# Reshaping a nanobody against an Hpt domain from Aquamicrobium

A histidine stands out on one helix of this site, its ring surrounded by small alanines and glycines. It belongs to an Hpt domain-containing protein from Aquamicrobium, of which the sequence here may be just one domain. Our binder is a nanobody of 114 residues. Every structure and every effect on binding comes from computer modelling, and none has been measured.

Target sequence: MGDAALQAEVLGLLDDQLRTVLSTIGDASSEERAALAHGLKGAARGVGAFALAEGADAIEKAPDLDDNLRRLDELAQAVLTFIARRRNGTHNG

Starting nanobody: QVQLQESGGGLVQAGGSLRLSCAASGSISIPNPMGWYRQAPGKQREFVAISWLGSEYSAGSVKGRFTISRDNAKNTVYLQMNSLEPEDTAVYYCNVKVGSQSYWGQGTQVTVSA

The predicted pose of the binder on its target:
Amino acid sequence: MGDAALQAEVLGLLDDQLRTVLSTIGDASSEERAALAHGLKGAARGVGAFALAEGADAIEKAPDLDDNLRRLDELAQAVLTFIARRRNGTHNG
Amino acid sequence: QVQLQESGGGLVQAGGSLRLSCAASGSISIPNPMGWYRQAPGKQREFVAISWLGSEYSAGSVKGRFTISRDNAKNTVYLQMNSLEPEDTAVYYCNVKVGSQSYWGQGTQVTVSA
Repeated sequence: MGDAALQAEVLGLLDDQLRTVLSTIGDASSEERAALAHGLKGAARGVGAFALAEGADAIEKAPDLDDNLRRLDELAQAVLTFIARRRNGTHNG
Repeated sequence: QVQLQESGGGLVQAGGSLRLSCAASGSISIPNPMGWYRQAPGKQREFVAISWLGSEYSAGSVKGRFTISRDNAKNTVYLQMNSLEPEDTAVYYCNVKVGSQSYWGQGTQVTVSA
């Protein structure tokens, strides 16, 4: 299994999980938001997305602040854009 | 389409234990958030516990008493419920989040008698 194929698969999983969290976290209760943010923080650190991890940490610490949710959305969109560009550049198998 | 099948509910005396199971089938990725929620009569559904990306998190009201665990080979999450109290009486629902969709089981009744 080549590095490019493994990297593409990992990026695809991150893409799916970011989309899942972004579509659900706004309607979640405070504790559910913190729980989702906790998981996201760990995953983001694991792939080196440190700004995203900091955004998730902020939600975990203050889950009711709308500004934290808006910031997370911005950071997640940047990651999704990066993933899309990597897929175009590393492309077809 | 995702189908969730809860089991393990029942009647137990205060101080007792129960273990809930939720098996998922259909179009599901193991990394998706899976968890437990509960709804007592006349109350809103509330978060209990969630397992996602190797992290387990329990709500403050059940922390230390309830533990979620996950068996990826079986696509199953479990909720170990210890030191049960009458206030834990509720219908317990399994949930998985897939994209913009939340899928819910039919629920399993847990009744804790004084």

Residues are numbered sequentially along each chain, without an antibody numbering scheme.

The histidine is the target's His38. At the start, the binder's CDR2 sits beside it: Tyr57 rests on the target's Ala34, Ala35 and His38, while Trp52 lies against its Gln17, Val21, Gly39 and Leu40. The framework contributes Tyr37 and Phe47, which meet the target's acidic pair, Glu31 and Glu32, and CDR1 and CDR3 converge near the target's Thr20.

Each design is made from the running best, and its changes are carried forward only if it improves on that design.

## 1. P33S+W52L+G99L

With P33S+W52L+G99L, predicted affinity falls sharply. In the starting binder, Pro33 of CDR1 rests on the target's Thr20 and Leu36, Trp52 hydrogen-bonds to the target's Gln17, and the backbone of Gly99 in CDR3 bonds to the target's Thr20 and Ser23. The model cannot place the variant reliably. Losing the broad indole is a plausible cause, but all three loops change at once.

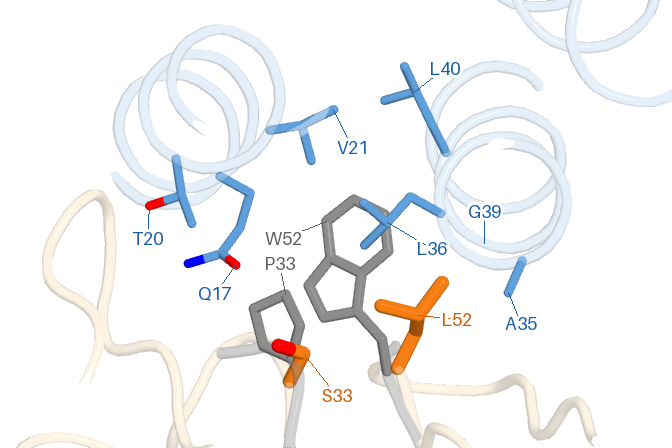
W52L and P33S, laid onto the earlier pose near the target's Gln17, Thr20, Leu36 and Gly39, with old side chains gray, new ones orange and target residues blue. These views use one predicted model apiece and draw its polar contacts as dashes; the text counts only contacts that most of the models share.

## 2. P31F+G99D

Predicted affinity is lower for P31F+G99D. The binder's Pro31 only grazes the target's Gln17, though a proline may help shape CDR1 without touching much. Aspartate at 99 adds charge and restricts a backbone that bonds to the target. No dependable pose emerges, so either change could be responsible.

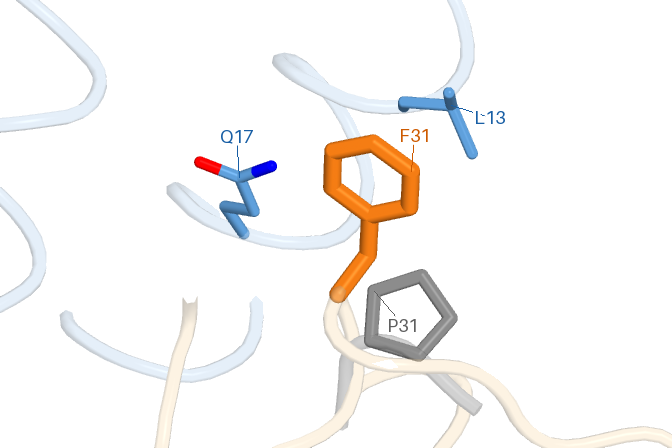
P31F beside the target's Leu13 and Gln17.

## 3. N32S+G99D

N32S+G99D leaves predicted affinity about the same, and the start remains the running best. Serine at 32 in CDR1 brushes the target's Gln17, much as asparagine does. The binder's Asp99 loses the backbone bonds to the target's Thr20 and Ser23, so these seem dispensable here. Since G99D is tolerated in this pairing, suspicion for design 2 shifts toward P31F.

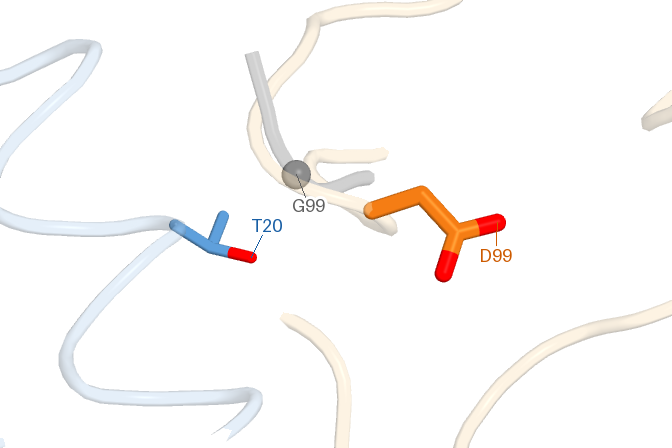
G99D next to the target's Thr20.

## 4. G99R+S100H

After G99R+S100H, both in CDR3, predicted affinity is essentially unchanged. The binder's Arg99 keeps the backbone bonds and adds a salt bridge to the target's Asp16, while His100, like the serine it replaces, scarcely reaches the target's Ser23. An exposed ion pair often earns little because water already solvates both partners, which may be the case here.

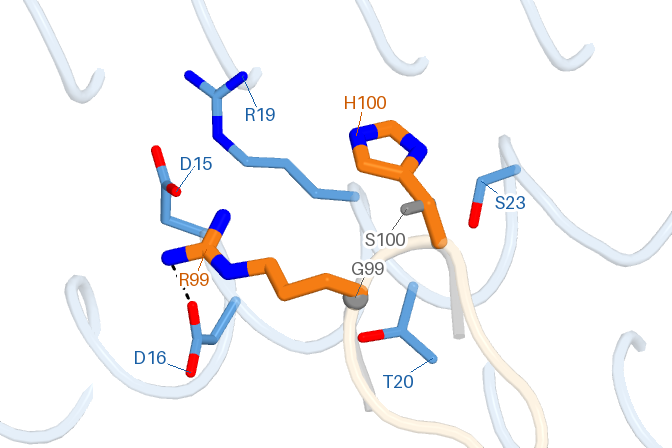
G99R and S100H facing the target's Asp16, Arg19, Thr20 and Ser23.

## 5. S58Y+S100G

S58Y+S100G brings a large decrease in predicted affinity. The binder's Ser58 in CDR2 has no lasting contact with the target, and Ser100 has only a faint one with the target's Ser23. The variant's placement is uncertain, and the old contacts do not explain the loss. A change in loop shape or flexibility is one possibility.

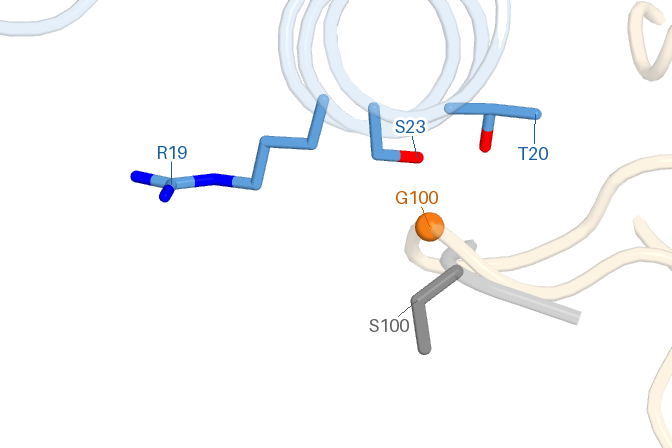
S100G near the target's Arg19, Thr20 and Ser23.

## 6. Y57N+V98D

Predicted affinity falls with Y57N+V98D. The binder's Tyr57 covers the target's Ala34, Ala35 and His38, a patch well suited to a flat ring, and asparagine is both shorter and more polar. Val98 in CDR3 hardly meets the target's Thr20. Lost coverage at 57 is a reasonable guess, though there is no trustworthy pose and the new charge at 98 could also matter.

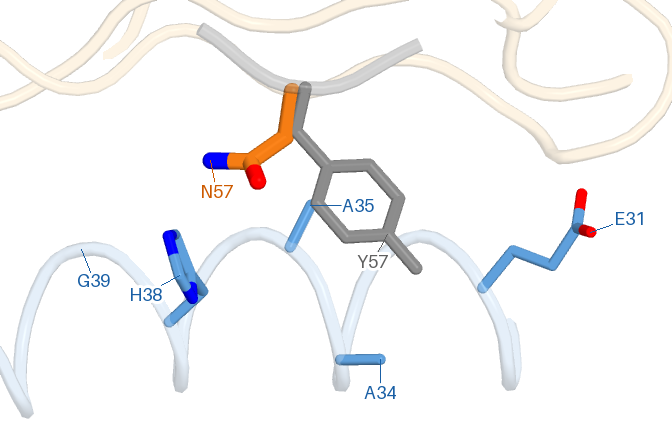
Y57N by the target's Ala34, Ala35 and His38.

## 7. Y57L+A59L

For Y57L+A59L, predicted affinity is far lower. Leucine keeps position 57 hydrophobic but offers no flat face to the target's alanines and His38. The other leucine adds bulk where the binder's Ala59 just reaches the target's Glu31. The complex is left unresolved, so poor fit at either place could account for the result.

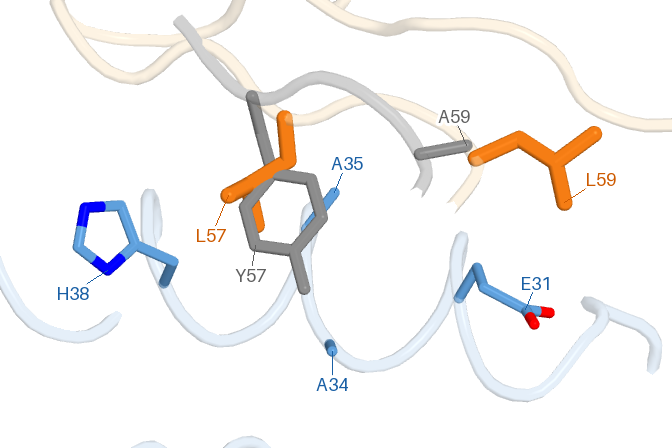
Y57L and A59L opposite the target's Glu31, Ala34, Ala35 and His38.

## 8. L53Y+Y57M+G99Q

Combining L53Y+Y57M+G99Q makes predicted affinity fall steeply. The binder's Leu53 in CDR2 lightly touches the target's Gly39 and Ala43, and Gly99 supplies backbone bonds. Methionine replaces the ring at 57 with a flexible chain. The model settles on no clear arrangement. Each design lacking Tyr57 has so far lost ground, though always with other changes alongside.

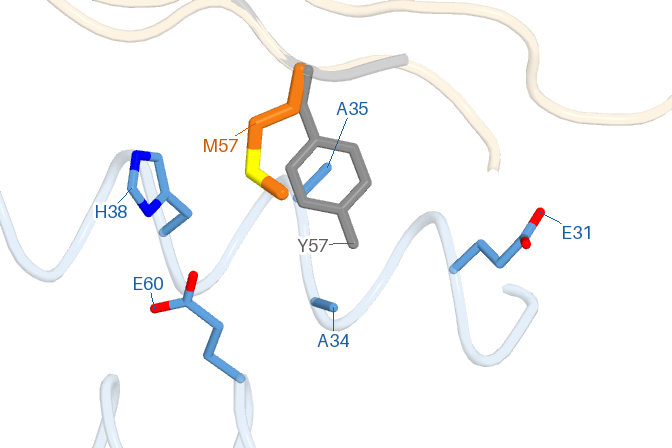
Y57M near the target's Ala34, Ala35, His38 and Glu60.

## 9. P33H+W52F

With P33H+W52F, predicted affinity rises, and this becomes the running best. The binder's His33 stays on the target's Thr20 and trades proline's contact with Leu36 for a hydrogen bond to the target's Glu32. Phe52 gives up the indole's bond to the target's Gln17 and settles on its Val21, Leu36 and Gly39, a nonpolar surface that suits a phenyl ring.

The neighbours adjust. The binder's Leu53 now presses on the target's Gln17 and Gly39, and Gly99 gains a backbone-to-backbone bond with the target's Thr20. Lys97 in CDR3 loses its salt bridge to the target's Glu32, and Phe47 and Tyr57 each slip off a target alanine. The gain belongs to the pair of changes.

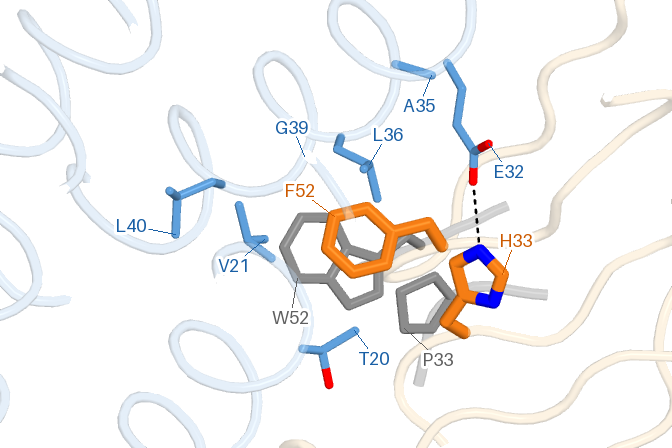
W52F and P33H among the target's Thr20, Val21, Glu32, Leu36 and Gly39.

## 10. G54M+S55N+E56W

Predicted affinity increases for G54M+S55N+E56W, giving a new running best. None of the three original CDR2 residues holds a steady contact. Now the binder's Asn55 lies against the target's His38 and hydrogen-bonds to its backbone, Trp56 bonds to the same histidine through its own backbone, and Met54 skims the target's Gly42 and Ala43.

The pose shifts as well. The binder's Phe47 and Phe52 both take up the target's Ala35, while Phe52 leaves the target's Val21. His33 exchanges its bond to the target's Glu32 for contact with Gln17, which Leu53 vacates. Engaging an idle stretch of loop around the histidine probably helps, although the three changes cannot be credited separately.

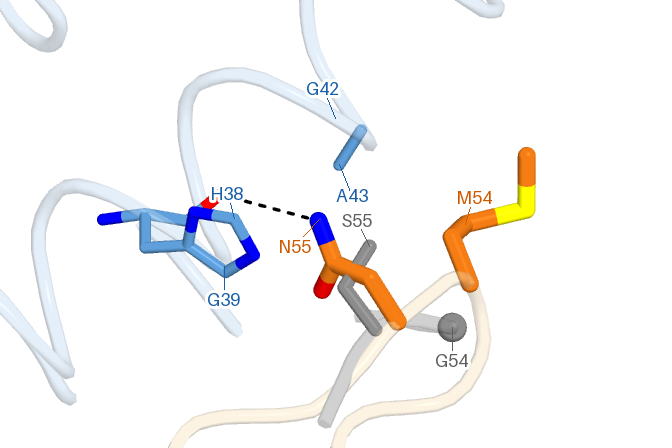
S55N and G54M at the target's His38, Gly39, Gly42 and Ala43, with the old binder laid onto the new pose.

## 11. N32R+L53F+G99S

N32R+L53F+G99S sends predicted affinity far lower. In the running best, the binder's Asn32 rests on the target's Gln17, Leu53 meets the target's Leu13, and the Gly99 backbone bonds to the target's Asp16 and Thr20. Arginine might look like a partner for that aspartate, but the variant yields no credible pose. All three side chains grow, and the cause stays open.

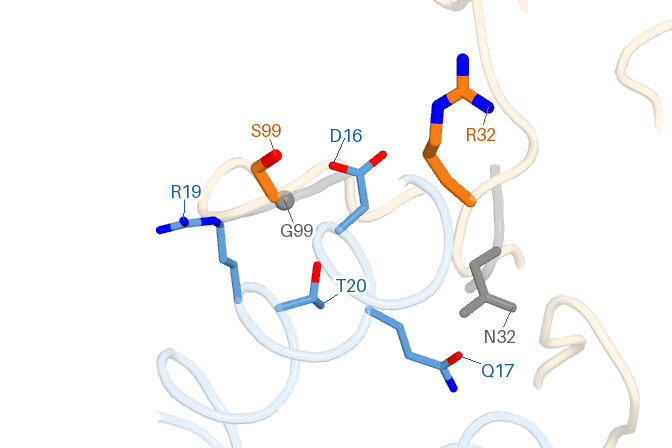
G99S and N32R near the target's Asp16, Gln17, Arg19 and Thr20.

## 12. N32S+Y57W

Predicted affinity decreases with N32S+Y57W. The binder's Ser32 stays on the target's Gln17 and adds hydrogen bonds to its Asp16 and Thr20. Trp57 keeps the target's Ala35 and His38 and reaches its Glu60, but loses Ala34. The new bonds evidently do not secure a gain. Perhaps the larger ring fits the alanine patch less well than tyrosine, though the contacts alone do not settle it.

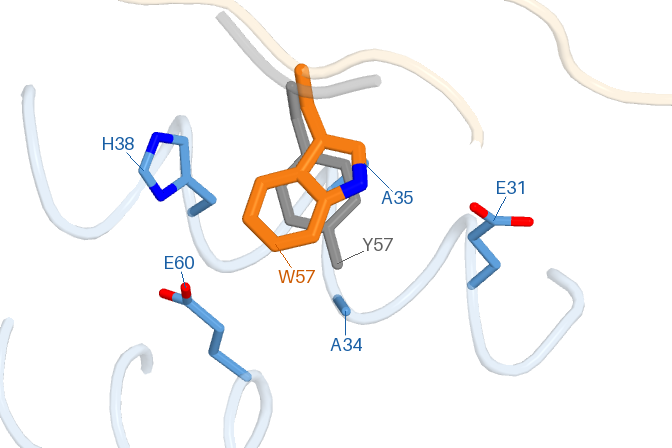
Y57W against the target's Ala34, Ala35, His38 and Glu60.

## 13. F52L+V98L

Under F52L+V98L, predicted affinity falls a long way. The binder's Phe52 spans the target's Ala35, Leu36 and Gly39, whereas Val98 only brushes its Asp16 and Thr20. The variant cannot be positioned with confidence. As in design 1, leucine replaces an aromatic at 52, suggesting that a flat ring is needed over the glycine, where the helix backbone lies exposed.

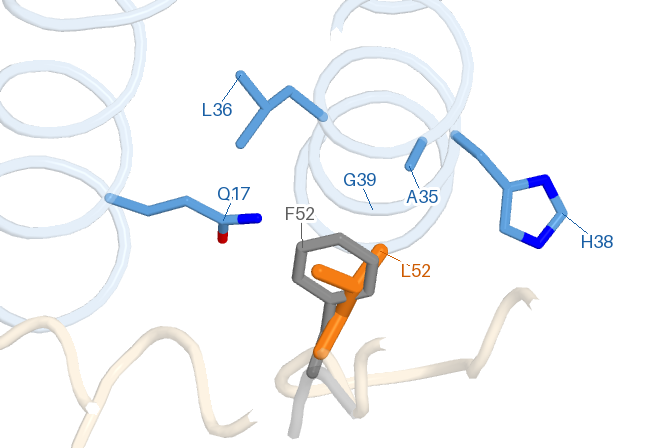
F52L, laid onto the earlier pose by the target's Ala35, Leu36 and Gly39.

## 14. N32K+K97R

Predicted affinity is much lower with N32K+K97R. The binder's Asn32 sits on the target's Gln17, and Lys97 lies along its Thr20 and Thr24. Arginine keeps the charge at 97 but has a broader tip. No reliable complex forms in the model. This design shares a long, basic residue at 32 with design 11, which hints that such residues are unwelcome there.

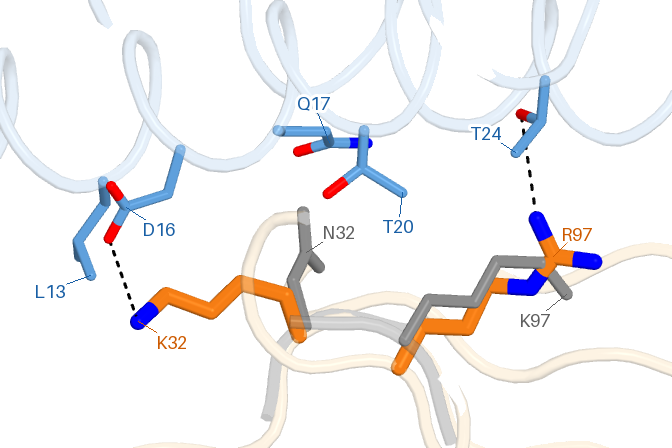
K97R and N32K facing the target's Asp16, Gln17, Thr20 and Thr24.

## 15. N32E+L53W+K97I

Predicted affinity holds roughly level with N32E+L53W+K97I, so the running best stands. The binder's Trp53 extends leucine's contact with the target's Leu13 to Val10 and Ala43, and hydrogen-bonds to the target's Gln17. The binder's Glu32 bonds to the target's Thr20 but sits close to the like charge of Asp16, and Ile97 keeps only the Thr20 contact.

Elsewhere the binder's His33 leaves the target's Gln17, Asn55 stops packing on His38, and Gly99 loses its bond to Thr20. Gains and losses may be cancelling.

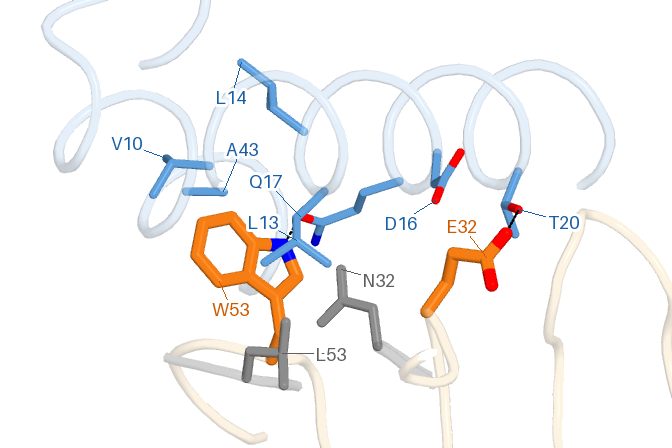
L53W and N32E among the target's Val10, Leu13, Asp16, Gln17, Thr20 and Ala43.

## 16. H33R+I50A

H33R+I50A produces a steep fall in predicted affinity. The binder's His33 fits against the target's Gln17 and Thr20, where a long, charged arginine may be awkward. Ile50 in CDR2 only just meets the target's Ala35, but could support the neighbouring loop. With the pose in doubt, these explanations cannot be separated.

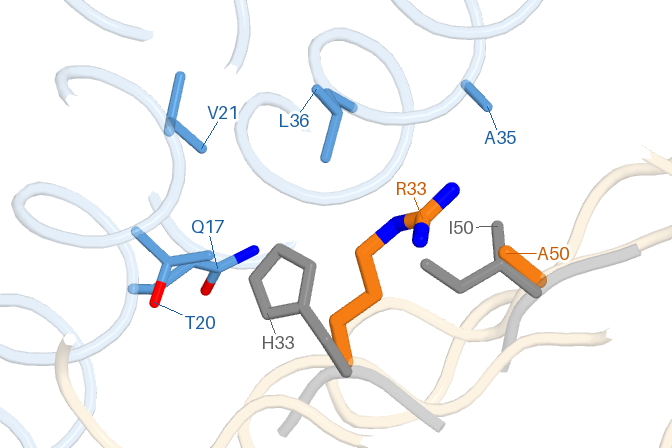
H33R and I50A, laid onto the earlier pose near the target's Gln17, Thr20 and Ala35.

## 17. F52L+Y57P

For F52L+Y57P, predicted affinity decreases greatly. Both binder rings covering the target's helix from Ala34 to Gly39 are removed, and proline also constrains the CDR2 backbone. The model finds no convincing way to dock the variant. The result agrees with the earlier losses at both positions without showing which matters more.

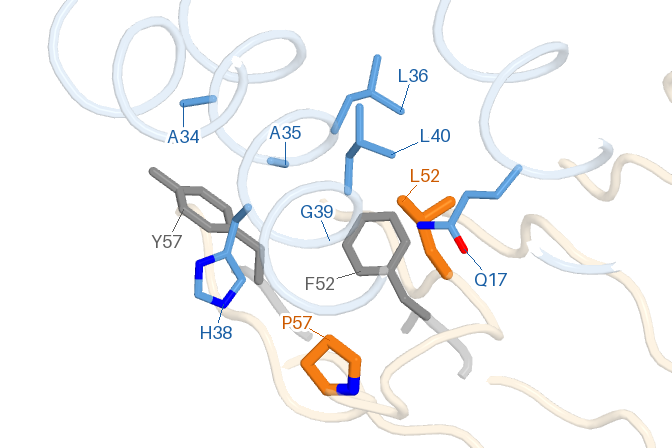
F52L and Y57P over the target's Ala34, Ala35, Leu36, His38 and Gly39.

## 18. L53W+S58I

With L53W+S58I, predicted affinity is higher, and the design becomes the running best. The binder's Trp53 keeps the target's Leu13, adds Ala43 and hydrogen-bonds to Gln17. An indole suits this spot, offering a broad nonpolar face and a hydrogen-bond donor. Ile58, like serine, makes no lasting contact.

The binder's Met54 now reaches the target's Gly46, and Tyr57 its Glu31. Meanwhile Asn55 no longer packs on the target's His38, and Lys97 leaves the target's Thr20 and Thr24. Trp53 is the likelier source of the gain, perhaps masked by its companions in design 15, but an indirect effect of Ile58 remains possible.

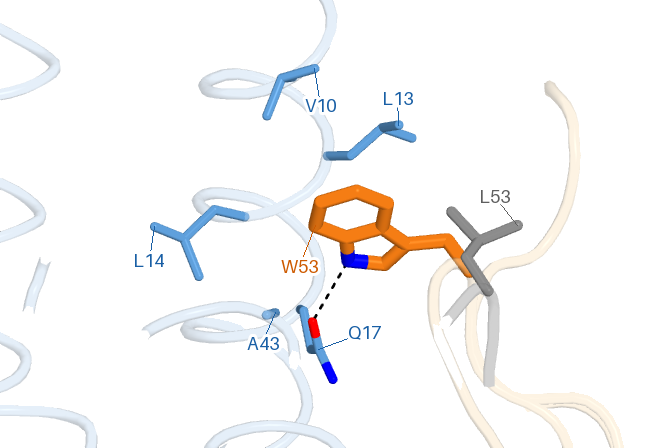
L53W amid the target's Val10, Leu13, Leu14, Gln17 and Ala43.

## 19. M54V+A59V

M54V+A59V makes little difference to predicted affinity and is not carried forward. The binder's Val54 touches the target's Gly42, where the longer methionine reaches Ala43 and Gly46, and Val59 makes firmer contact with the target's Glu31. The binder's Trp53 loses Ala43 and its bond to Gln17 on the target, and Asn32 also leaves Gln17. Those details appear to be negotiable.

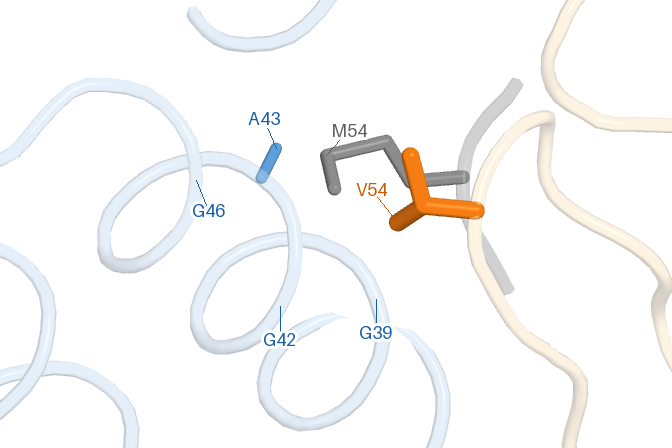
M54V along the target's Gly39, Gly42, Ala43 and Gly46.

## The overall best

Design 18 is the best of the run, carrying P33H+W52F+L53W+G54M+S55N+E56W+S58I. Its predicted affinity is far higher than that of the start, and its interface is modelled with confidence.

Final nanobody: QVQLQESGGGLVQAGGSLRLSCAASGSISIPNHMGWYRQAPGKQREFVAISFWMNWYIAGSVKGRFTISRDNAKNTVYLQMNSLEPEDTAVYYCNVKVGSQSYWGQGTQVTVSA

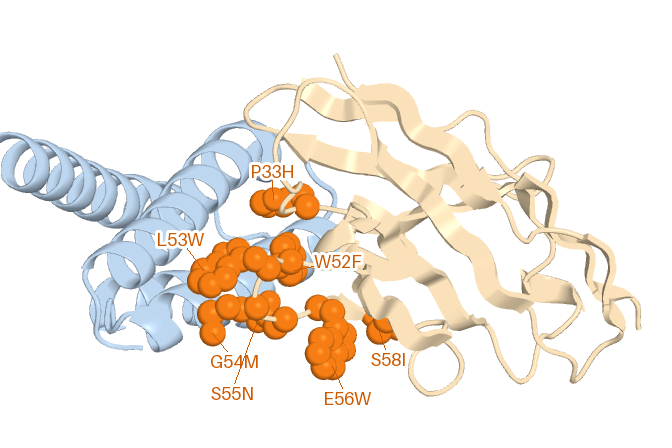
The whole final complex, with the target pale blue, the binder pale orange and the side chains that differ from the start as orange spheres.

## What this target wants from a binder

The predictions favor a CDR2 that lays aromatic rings over the target's small helical residues. That means phenylalanine at 52 on the target's Ala35, Leu36 and Gly39, tyrosine at 57 on its Glu31, Ala34, Ala35 and His38, and tryptophan at 53 between its Leu13, Gln17 and Ala43. They also favor hydrogen bonds to the target's His38, made here by Asn55 and the backbone of Trp56. Position 54 appears to accept either methionine or valine.

Around this core, the favored binder has compact polar residues, Asn32 and His33, against the target's Gln17 and Thr20. Tyr37, Phe47 and the Gly60 backbone hold the target's Glu31 and Glu32, though these positions are never varied. CDR3 contributes a backbone bond from Gly99 to the target's Thr20, and a salt bridge from that position brings no evident gain.

The predictions argue against leucine at 52, any tested replacement of Tyr57, and long basic side chains at 32 or 33. Every design combines several changes, so these preferences are inferences, firmest where the same pattern recurs with different partners.